# Fitting a nanobody to a charged helix on a glycosyltransferase

How do you grip a helix that mixes long, flexible charged side chains with a little greasy surface? Salt bridges must compete with water, while nonpolar contacts depend on shape. That is the problem at this site on a glycosyltransferase family 2 protein from Bacteroides thetaiotaomicron. Every structure and binding outcome here comes from a prediction model, not a measurement.

Target sequence: MPEITVLMPVRNGEKYIKDAINSVLRQTLTDFELLIIDDGSTDRTVEIIQGYTDQRIRLEKREHQFIPNLNEGIKLASAPYIARMDADDIMHTERLRIQLKRMKKKSGYHSMRHVG

Starting nanobody: QVQLVESGGGLVQSGDSLRLSCTASGRLSSFILVGWYRQAPGKRRELVADITDDGDTKYADSVKGRFTISRDNTKDTVYLQMNSLKPEDTAVYYCNALGKRSYKPYWGKGTQVTVSS

In silico complex, binder last:
Amino acid sequence: MPEITVLMPVRNGEKYIKDAINSVLRQTLTDFELLIIDDGSTDRTVEIIQGYTDQRIRLEKREHQFIPNLNEGIKLASAPYIARMDADDIMHTERLRIQLKRMKKKSGYHSMRHVG
Amino acid sequence: QVQLVESGGGLVQSGDSLRLSCTASGRLSSFILVGWYRQAPGKRRELVADITDDGDTKYADSVKGRFTISRDNTKDTVYLQMNSLKPEDTAVYYCNALGKRSYKPYWGKGTQVTVSS
């Protein structure tokens, strides 16, 4: 079970999804799940994601909805800690190390699921 | 807009000491992490040391025992004390910070450190 899930919702992100994924894969903390929730993309987004062989990437495809596929992603996450990342952002190489450390410190004795 | 300003770089001899300062234009307490990266010509930028808002530190193996990172919240400044400098420490040194809630990165413009043999 990974220590932290990076939850990345995306729709029609073909222009930026590769850079976002690569920034997560370059993290100095390595024990993570990258859970990508595709909200009904109609461009090359899914094709790009499926080109990755890294086993930490998990793609969940959904039909487009106004009601958040993000809530479904939180339920699907395998890790006790969840870091949300937008698919058009770049994650600093130390972010998961620091975010996980901070989340563990705040949770104390009874950590279930924490979204940050 | 928050800015990070580095100072303290210069030309020194092998074995000398130098102290770098990174001063935030806003409050240092707004960052979860502040650190120093360096980039020598033709090389990748690498982490030198960082310090969290609650004082935990991390150092690159190449600088352990020689460099010390510290912070002074009253001056909104993070310091890098560099002792026993070697020519291999020659690089541009950059301050970097992560926002406490956003994890947004902020970069300084860098300060040159040159260590002659």

Numbering is sequential along each chain, without an antibody scheme. The target site runs from a loop carrying Ile90 and His92 into a helix spanning Glu94 to Lys105. Each step modifies the best design so far, called the reference, and swaps always refer to the nanobody.

## Step 1: Tyr103Asp

Variant Tyr103Asp behaves in the model as a severely compromised binder. In CDR3, Tyr103 lies against target Arg95 and Gln99; with aspartate, no reliable pose emerges. A negative charge near arginine sounds attractive, but apparently cannot replace the ring's broad surface.

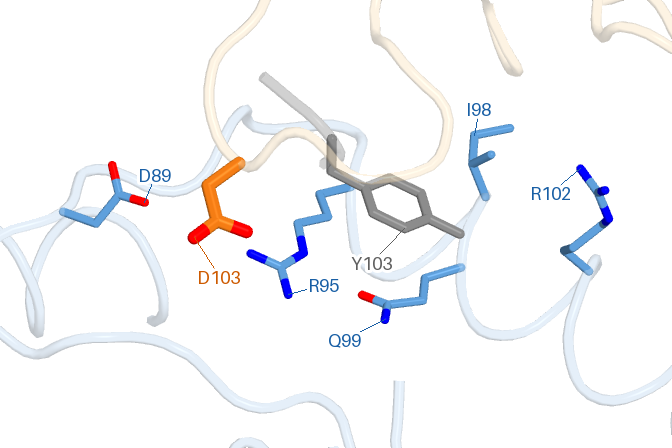
Tyr103Asp overlaid on the reference pose near target Arg95 and Gln99, with the old side chain gray, the new one orange and target residues blue. Here and below, any dashes link polar atoms that lie close in one sampled model; the description keeps to bonds found in a majority of the models.

## Step 2: Asp50Arg/Leu98Asp

Against the reference, Asp50Arg/Leu98Asp has far worse predicted binding. Asp50 in CDR2 forms a salt bridge with target Arg97, despite sitting near target Glu94, and Leu98 in CDR3 rests on target His92. The variant cannot be placed confidently; either the charge reversal or the lost hydrophobic surface could be responsible.

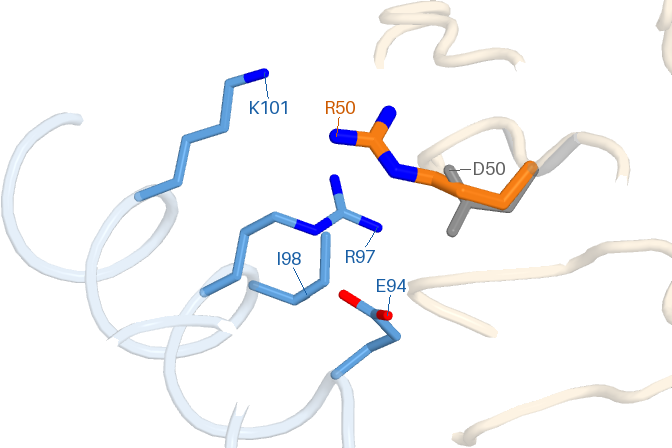
Asp50Arg overlaid on the reference pose near target Glu94 and Arg97.

## Step 3: Asp54Asn

From what the model says, Asp54Asn likely diminishes binding. This CDR2 residue loses its salt bridge to target Lys105 and merely grazes that lysine and Arg102, although nanobody Leu33 gains contact with target Glu94. The amide is nearly the same size as the acid, so charge probably matters here.

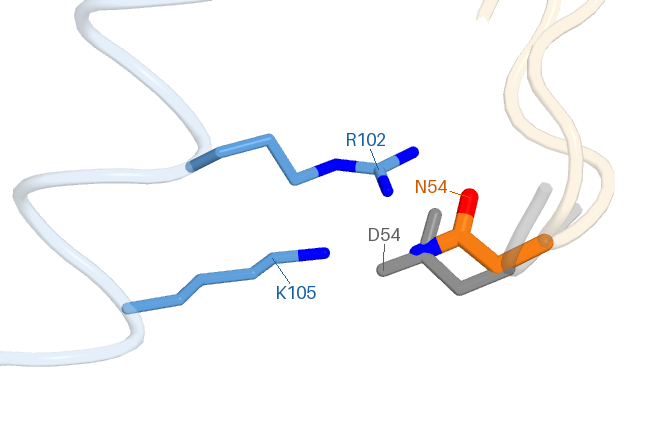
Ile-free polar swap Asp54Asn beside target Arg102 and Lys105.

## Step 4: Ile32Leu

Variant Ile32Leu is predicted to be a much poorer binder. Ile32 in CDR1 nestles against target Ile98 and Arg102, whereas its isomer yields no dependable pose. Hydrophobicity hardly changes, suggesting that the position of the branch matters.

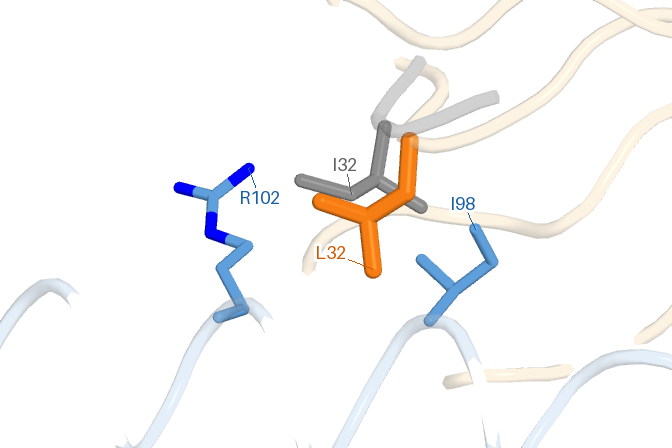
Ile32Leu beside target Ile98 and Arg102.

## Step 5: Asp56Ser/Leu98Trp

The model judges Asp56Ser/Leu98Trp far worse than the reference, and the pose becomes uncertain. Serine removes the CDR2 charge that pairs with target Lys101, while tryptophan adds considerable bulk where leucine meets target His92. Their effects cannot be separated.

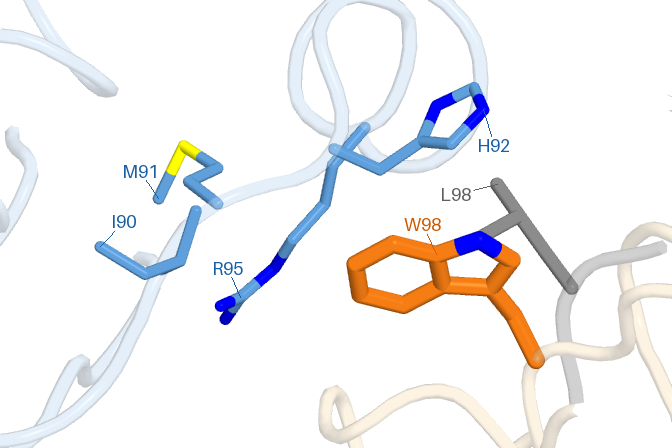
Leu98Trp near target Ile90, His92 and Arg95.

## Step 6: Leu33Met/Tyr103Gln

Leu33Met/Tyr103Gln is expected to diminish binding sharply. Leu33 in CDR1 touches target Ile98, and methionine is a more flexible replacement. Glutamine removes the ring beside target Arg95 and Gln99. No convincing complex results, which fits step 1, though methionine may contribute.

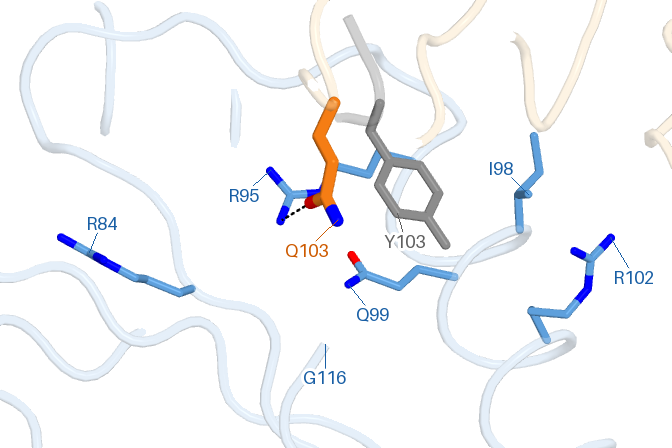
Tyr103Gln near target Arg95, Ile98 and Gln99.

## Step 7: Asp50Glu/Leu98Gln

Variant Asp50Glu/Leu98Gln comes out as a badly compromised binder in the prediction, with no settled pose. Glutamate keeps the charge facing target Arg97 but lengthens its reach, and glutamine makes the side chain at target His92 polar. Either could spoil the fit.

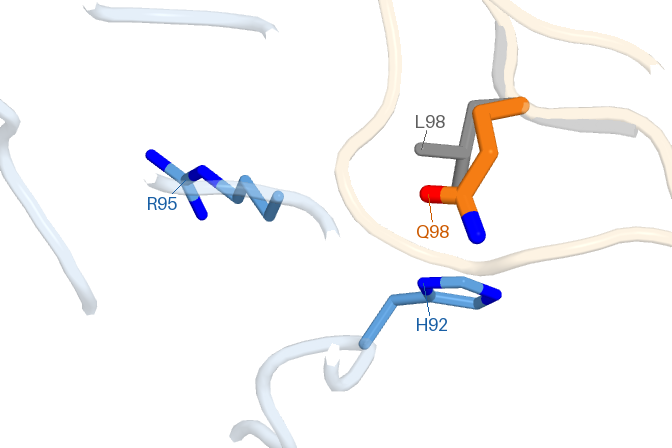
Leu98Gln overlaid on the reference pose near target His92 and Arg95.

## Step 8: Asp50Lys

Compared with the reference, Asp50Lys has far worse computed binding and no trustworthy placement. Lysine might seem to suit target Glu94, but it sacrifices the salt bridge to target Arg97 and brings positive charges together. This single swap suggests that a short acid fits better despite the neighboring glutamate.

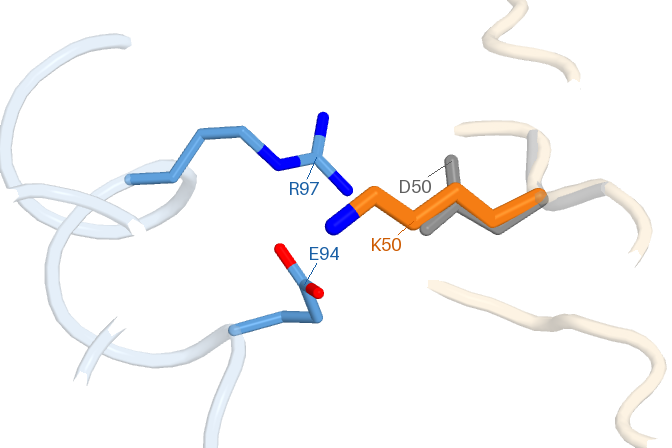
Asp50Lys overlaid on the reference pose near target Glu94 and Arg97.

## Step 9: Asn96Thr/Pro105Val

According to the model, Asn96Thr/Pro105Val likely weakens binding greatly. In CDR3, Asn96 hydrogen-bonds to target His92 and Pro105 brushes it. The variant's pose is unresolved, perhaps because threonine has less reach, or because losing proline loosens the loop.

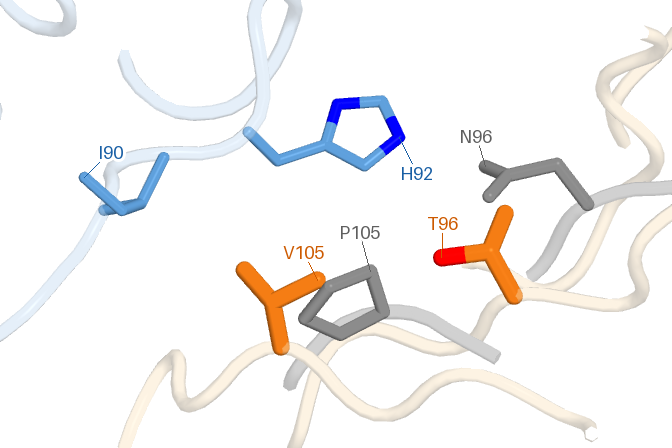
Asn96Thr/Pro105Val near target Ile90 and His92.

## Step 10: Lys58Asp/Asn96Leu

Variant Lys58Asp/Asn96Leu is modelled as a far weaker binder, without a credible pose. Lys58 in CDR2 pairs with target Glu94 and lies along target Arg97, despite their shared charge. Aspartate would face Glu94 acid to acid, and leucine cannot keep the hydrogen bond to target His92. Both are plausible causes.

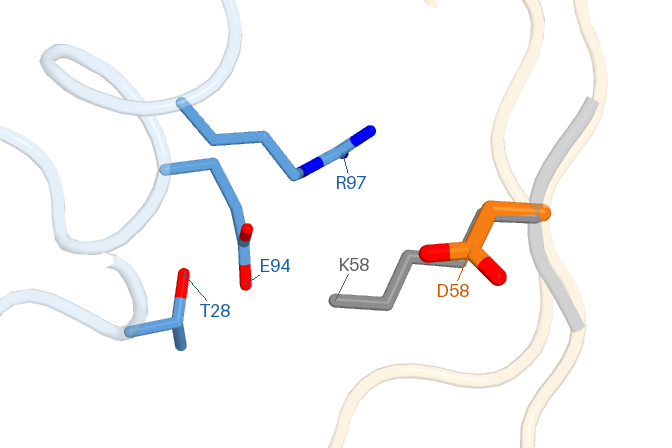
Lys58Asp overlaid on the reference pose near target Glu94 and Arg97.

## Step 11: Leu33Tyr

Set against the reference, Leu33Tyr has better predicted binding. Leucine touches only target Ile98, while tyrosine also reaches His92 and Glu94. The larger ring appears to fill space between the target's loop and helix. This variant becomes the reference.

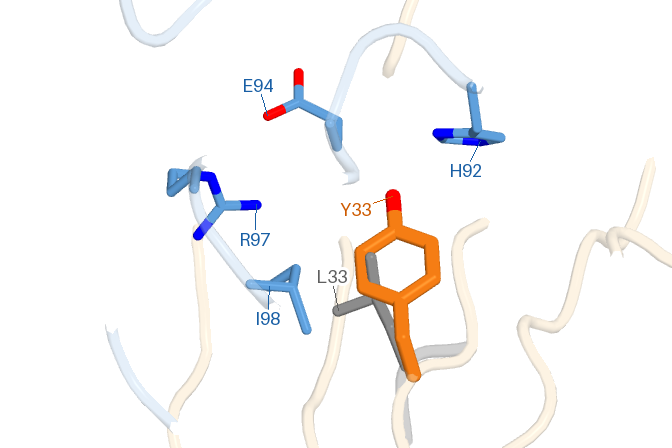
Leu33Tyr beside target His92, Glu94 and Ile98.

## Step 12: Leu98Ile

The model indicates that Leu98Ile likely diminishes binding. Both side chains rest against target His92, so the contacts do not explain the drop. The reference keeps leucine.

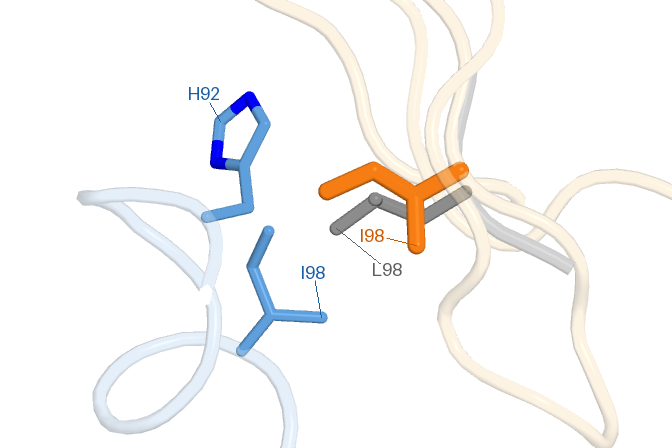
Leu98Ile beside target His92 and Ile98.

## Step 13: Leu28Ile/Asn96Asp

Variant Leu28Ile/Asn96Asp behaves as an improved binder in the model. CDR1 position 28 makes no lasting target contact with either side chain. Asp96 keeps the hydrogen bond to target His92 and now also presses against it. Framework Tyr37 reaches that histidine too, and nanobody Leu98 adds contacts with target Arg95 and Ile98.

A carboxylate is a good acceptor for histidine and may seat the interface more closely, but an indirect effect of Ile28 remains possible. Both swaps carry forward.

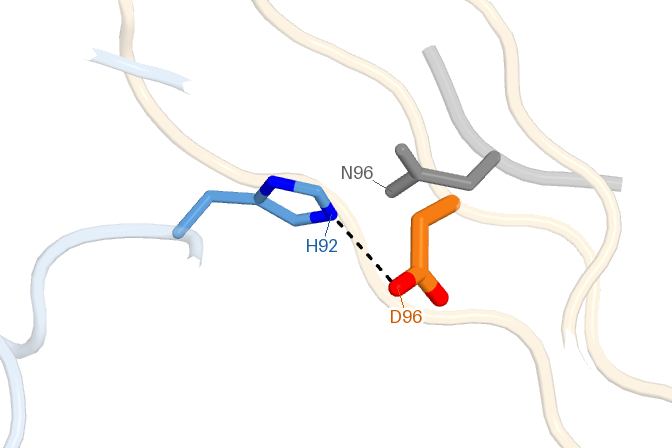
Asn96Asp beside target His92.

## Step 14: Tyr103Thr

Predicted binding for Tyr103Thr is far worse than for the reference. The tyrosine now covers target Arg95, Ile98 and Gln99, and threonine leaves the model unable to settle on a complex. Keeping a hydroxyl is insufficient, again pointing to the ring.

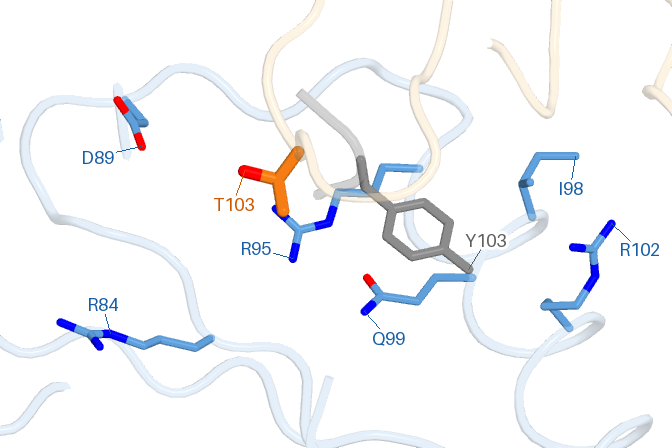
Tyr103Thr overlaid on the reference pose near target Arg95, Ile98 and Gln99.

## Step 15: Ile32Ser/Tyr33Glu

By the model's account, Ile32Ser/Tyr33Glu likely cuts binding steeply, leaving no reliable pose. Both original residues cover target Ile98. Serine offers little nonpolar surface, and glutamate puts an acid near target Glu94, so either swap could be costly.

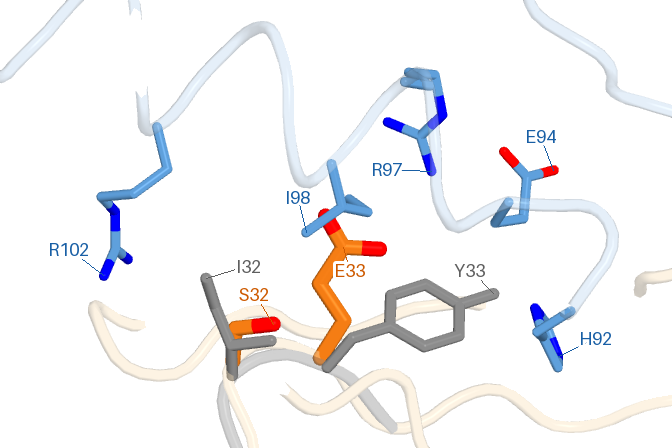
Ile32Ser/Tyr33Glu overlaid on the reference pose near target Glu94, Ile98 and Arg102.

## Step 16: Lys58Arg/Leu98Ile

Variant Lys58Arg/Leu98Ile is predicted to be an improved binder. Arg58 keeps the salt bridge to target Glu94 and the contact with target Arg97. The nanobody's new Ile98 retains target His92 and Arg95 and gains Glu94, while both it and Tyr103 lose contact with the target's Ile98.

Leu98Ile alone lowers predicted binding in step 12, so arginine's broad, flat charged group may supply the gain. However, the background has changed since then, and neither swap is isolated here. Both enter the reference.

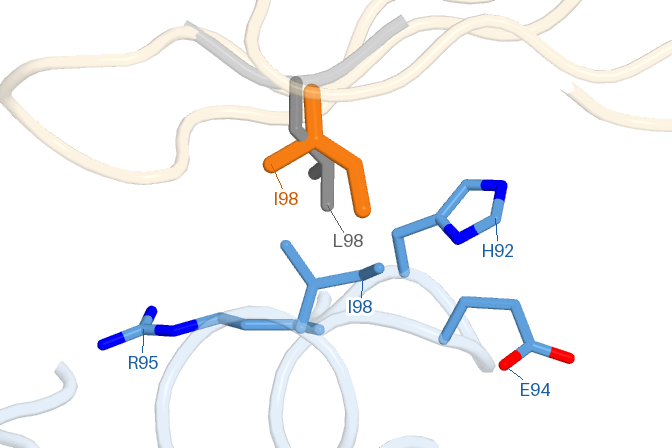
Leu98Ile beside target His92, Glu94 and Arg95.

## Step 17: Ile32Leu/Pro105Glu

The model rates Ile32Leu/Pro105Glu far below the reference. Leu32 still meets target Ile98 and Arg102, Glu105 leans on target His92 where proline only skims it, and nanobody Asp54 gains a salt bridge to target Lys101. However, nanobody Asp53 in CDR2 loses its bridge to target Arg102, and Asp96 fits less snugly against His92. Step 4 makes leucine a suspect, without clearing glutamate.

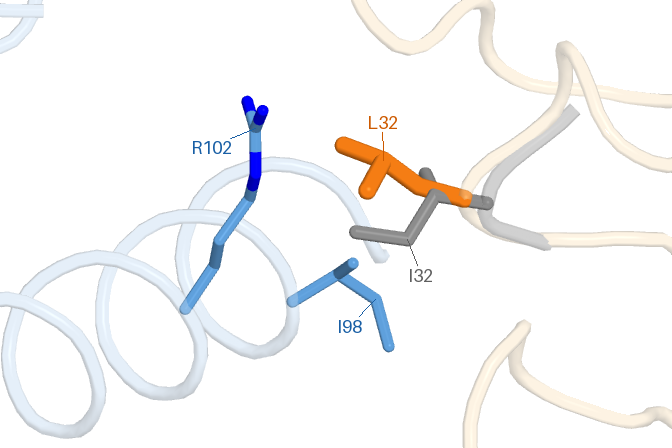
Ile32Leu beside target Ile98 and Arg102.

## Step 18: Asp56Ser/Ile98Pro

Asp56Ser/Ile98Pro is expected to reduce binding drastically, and its placement is uncertain. Serine again gives up the salt bridge to target Lys101. Proline replaces a side chain touching target His92, Glu94 and Arg95, and may distort CDR3. As in step 5, the cost of serine alone is unknown.

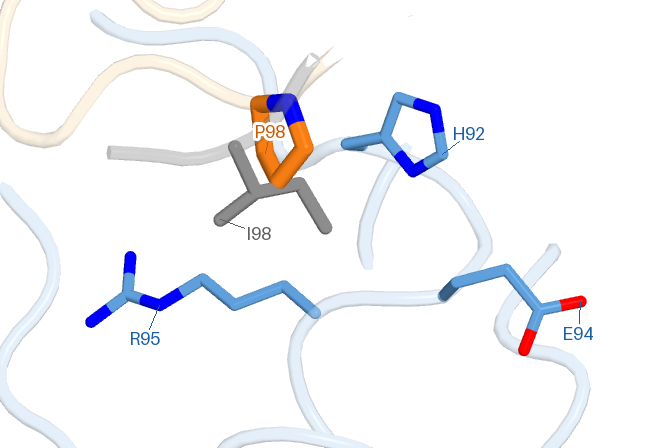
Ile98Pro near target His92, Glu94 and Arg95.

## Step 19: Ile32Asn/Tyr33Gln

Variant Ile32Asn/Tyr33Gln behaves in the prediction as a heavily compromised binder. Asn32 keeps isoleucine's contacts and adds a hydrogen bond to target Arg102. Gln33 hydrogen-bonds to target Arg97 and still touches target Ile98, but no longer covers His92 or Glu94. Nanobody Ile98 also loses target Arg95. The new hydrogen bonds apparently do not repay the lost nonpolar surface.

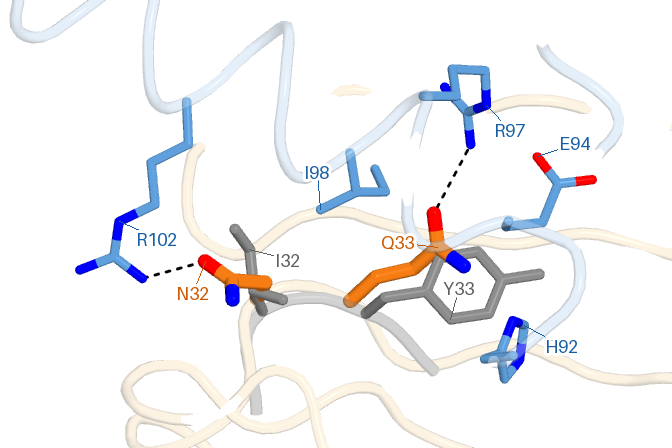
Ile32Asn/Tyr33Gln near target Arg97, Ile98 and Arg102.

## What this target wants

The best design comes from step 16 and carries Leu28Ile/Leu33Tyr/Lys58Arg/Asn96Asp/Leu98Ile. Its predicted binding is far better than the starting nanobody's, and its interface is modelled confidently.

Final sequence: QVQLVESGGGLVQSGDSLRLSCTASGRISSFIYVGWYRQAPGKRRELVADITDDGDTRYADSVKGRFTISRDNTKDTVYLQMNSLKPEDTAVYYCDAIGKRSYKPYWGKGTQVTVSS

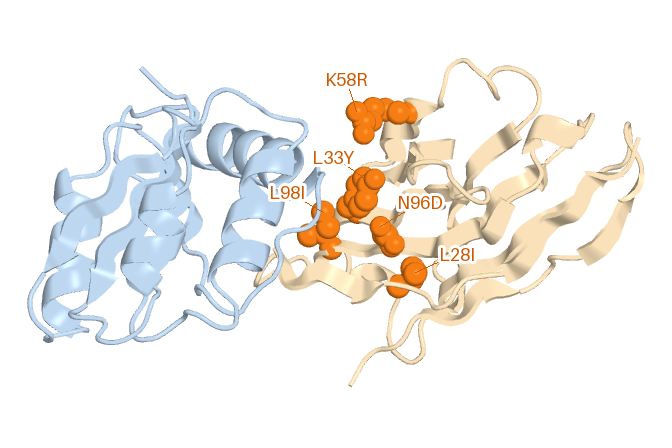
The final complex, with the target pale blue, the nanobody pale orange and side chains that differ from the start as orange spheres.

The predictions favor shaped nonpolar contacts bordered by matched charges. On the nanobody, keep Ile32 and Tyr33 over target Ile98, and Tyr103 against target Arg95 and Gln99. Surround target His92 with Tyr33, Tyr37, a hydrogen-bond acceptor such as Asp96, and a medium aliphatic residue at 98, where the best isomer may depend on its neighbors.

In CDR2, the favored design has aspartates at 50, 53, 54 and 56 facing target Arg97, Arg102, Lys105 and Lys101 respectively, with Arg58 opposite target Glu94. Single swaps support the acids at 50 and 54 most directly.

The predictions argue against a positive charge at 50, neutralizing 54, shrinking Tyr103, or making 32 and 33 polar together. Even leucine is disfavored at 32, so similar chemistry is no guarantee of a similar fit.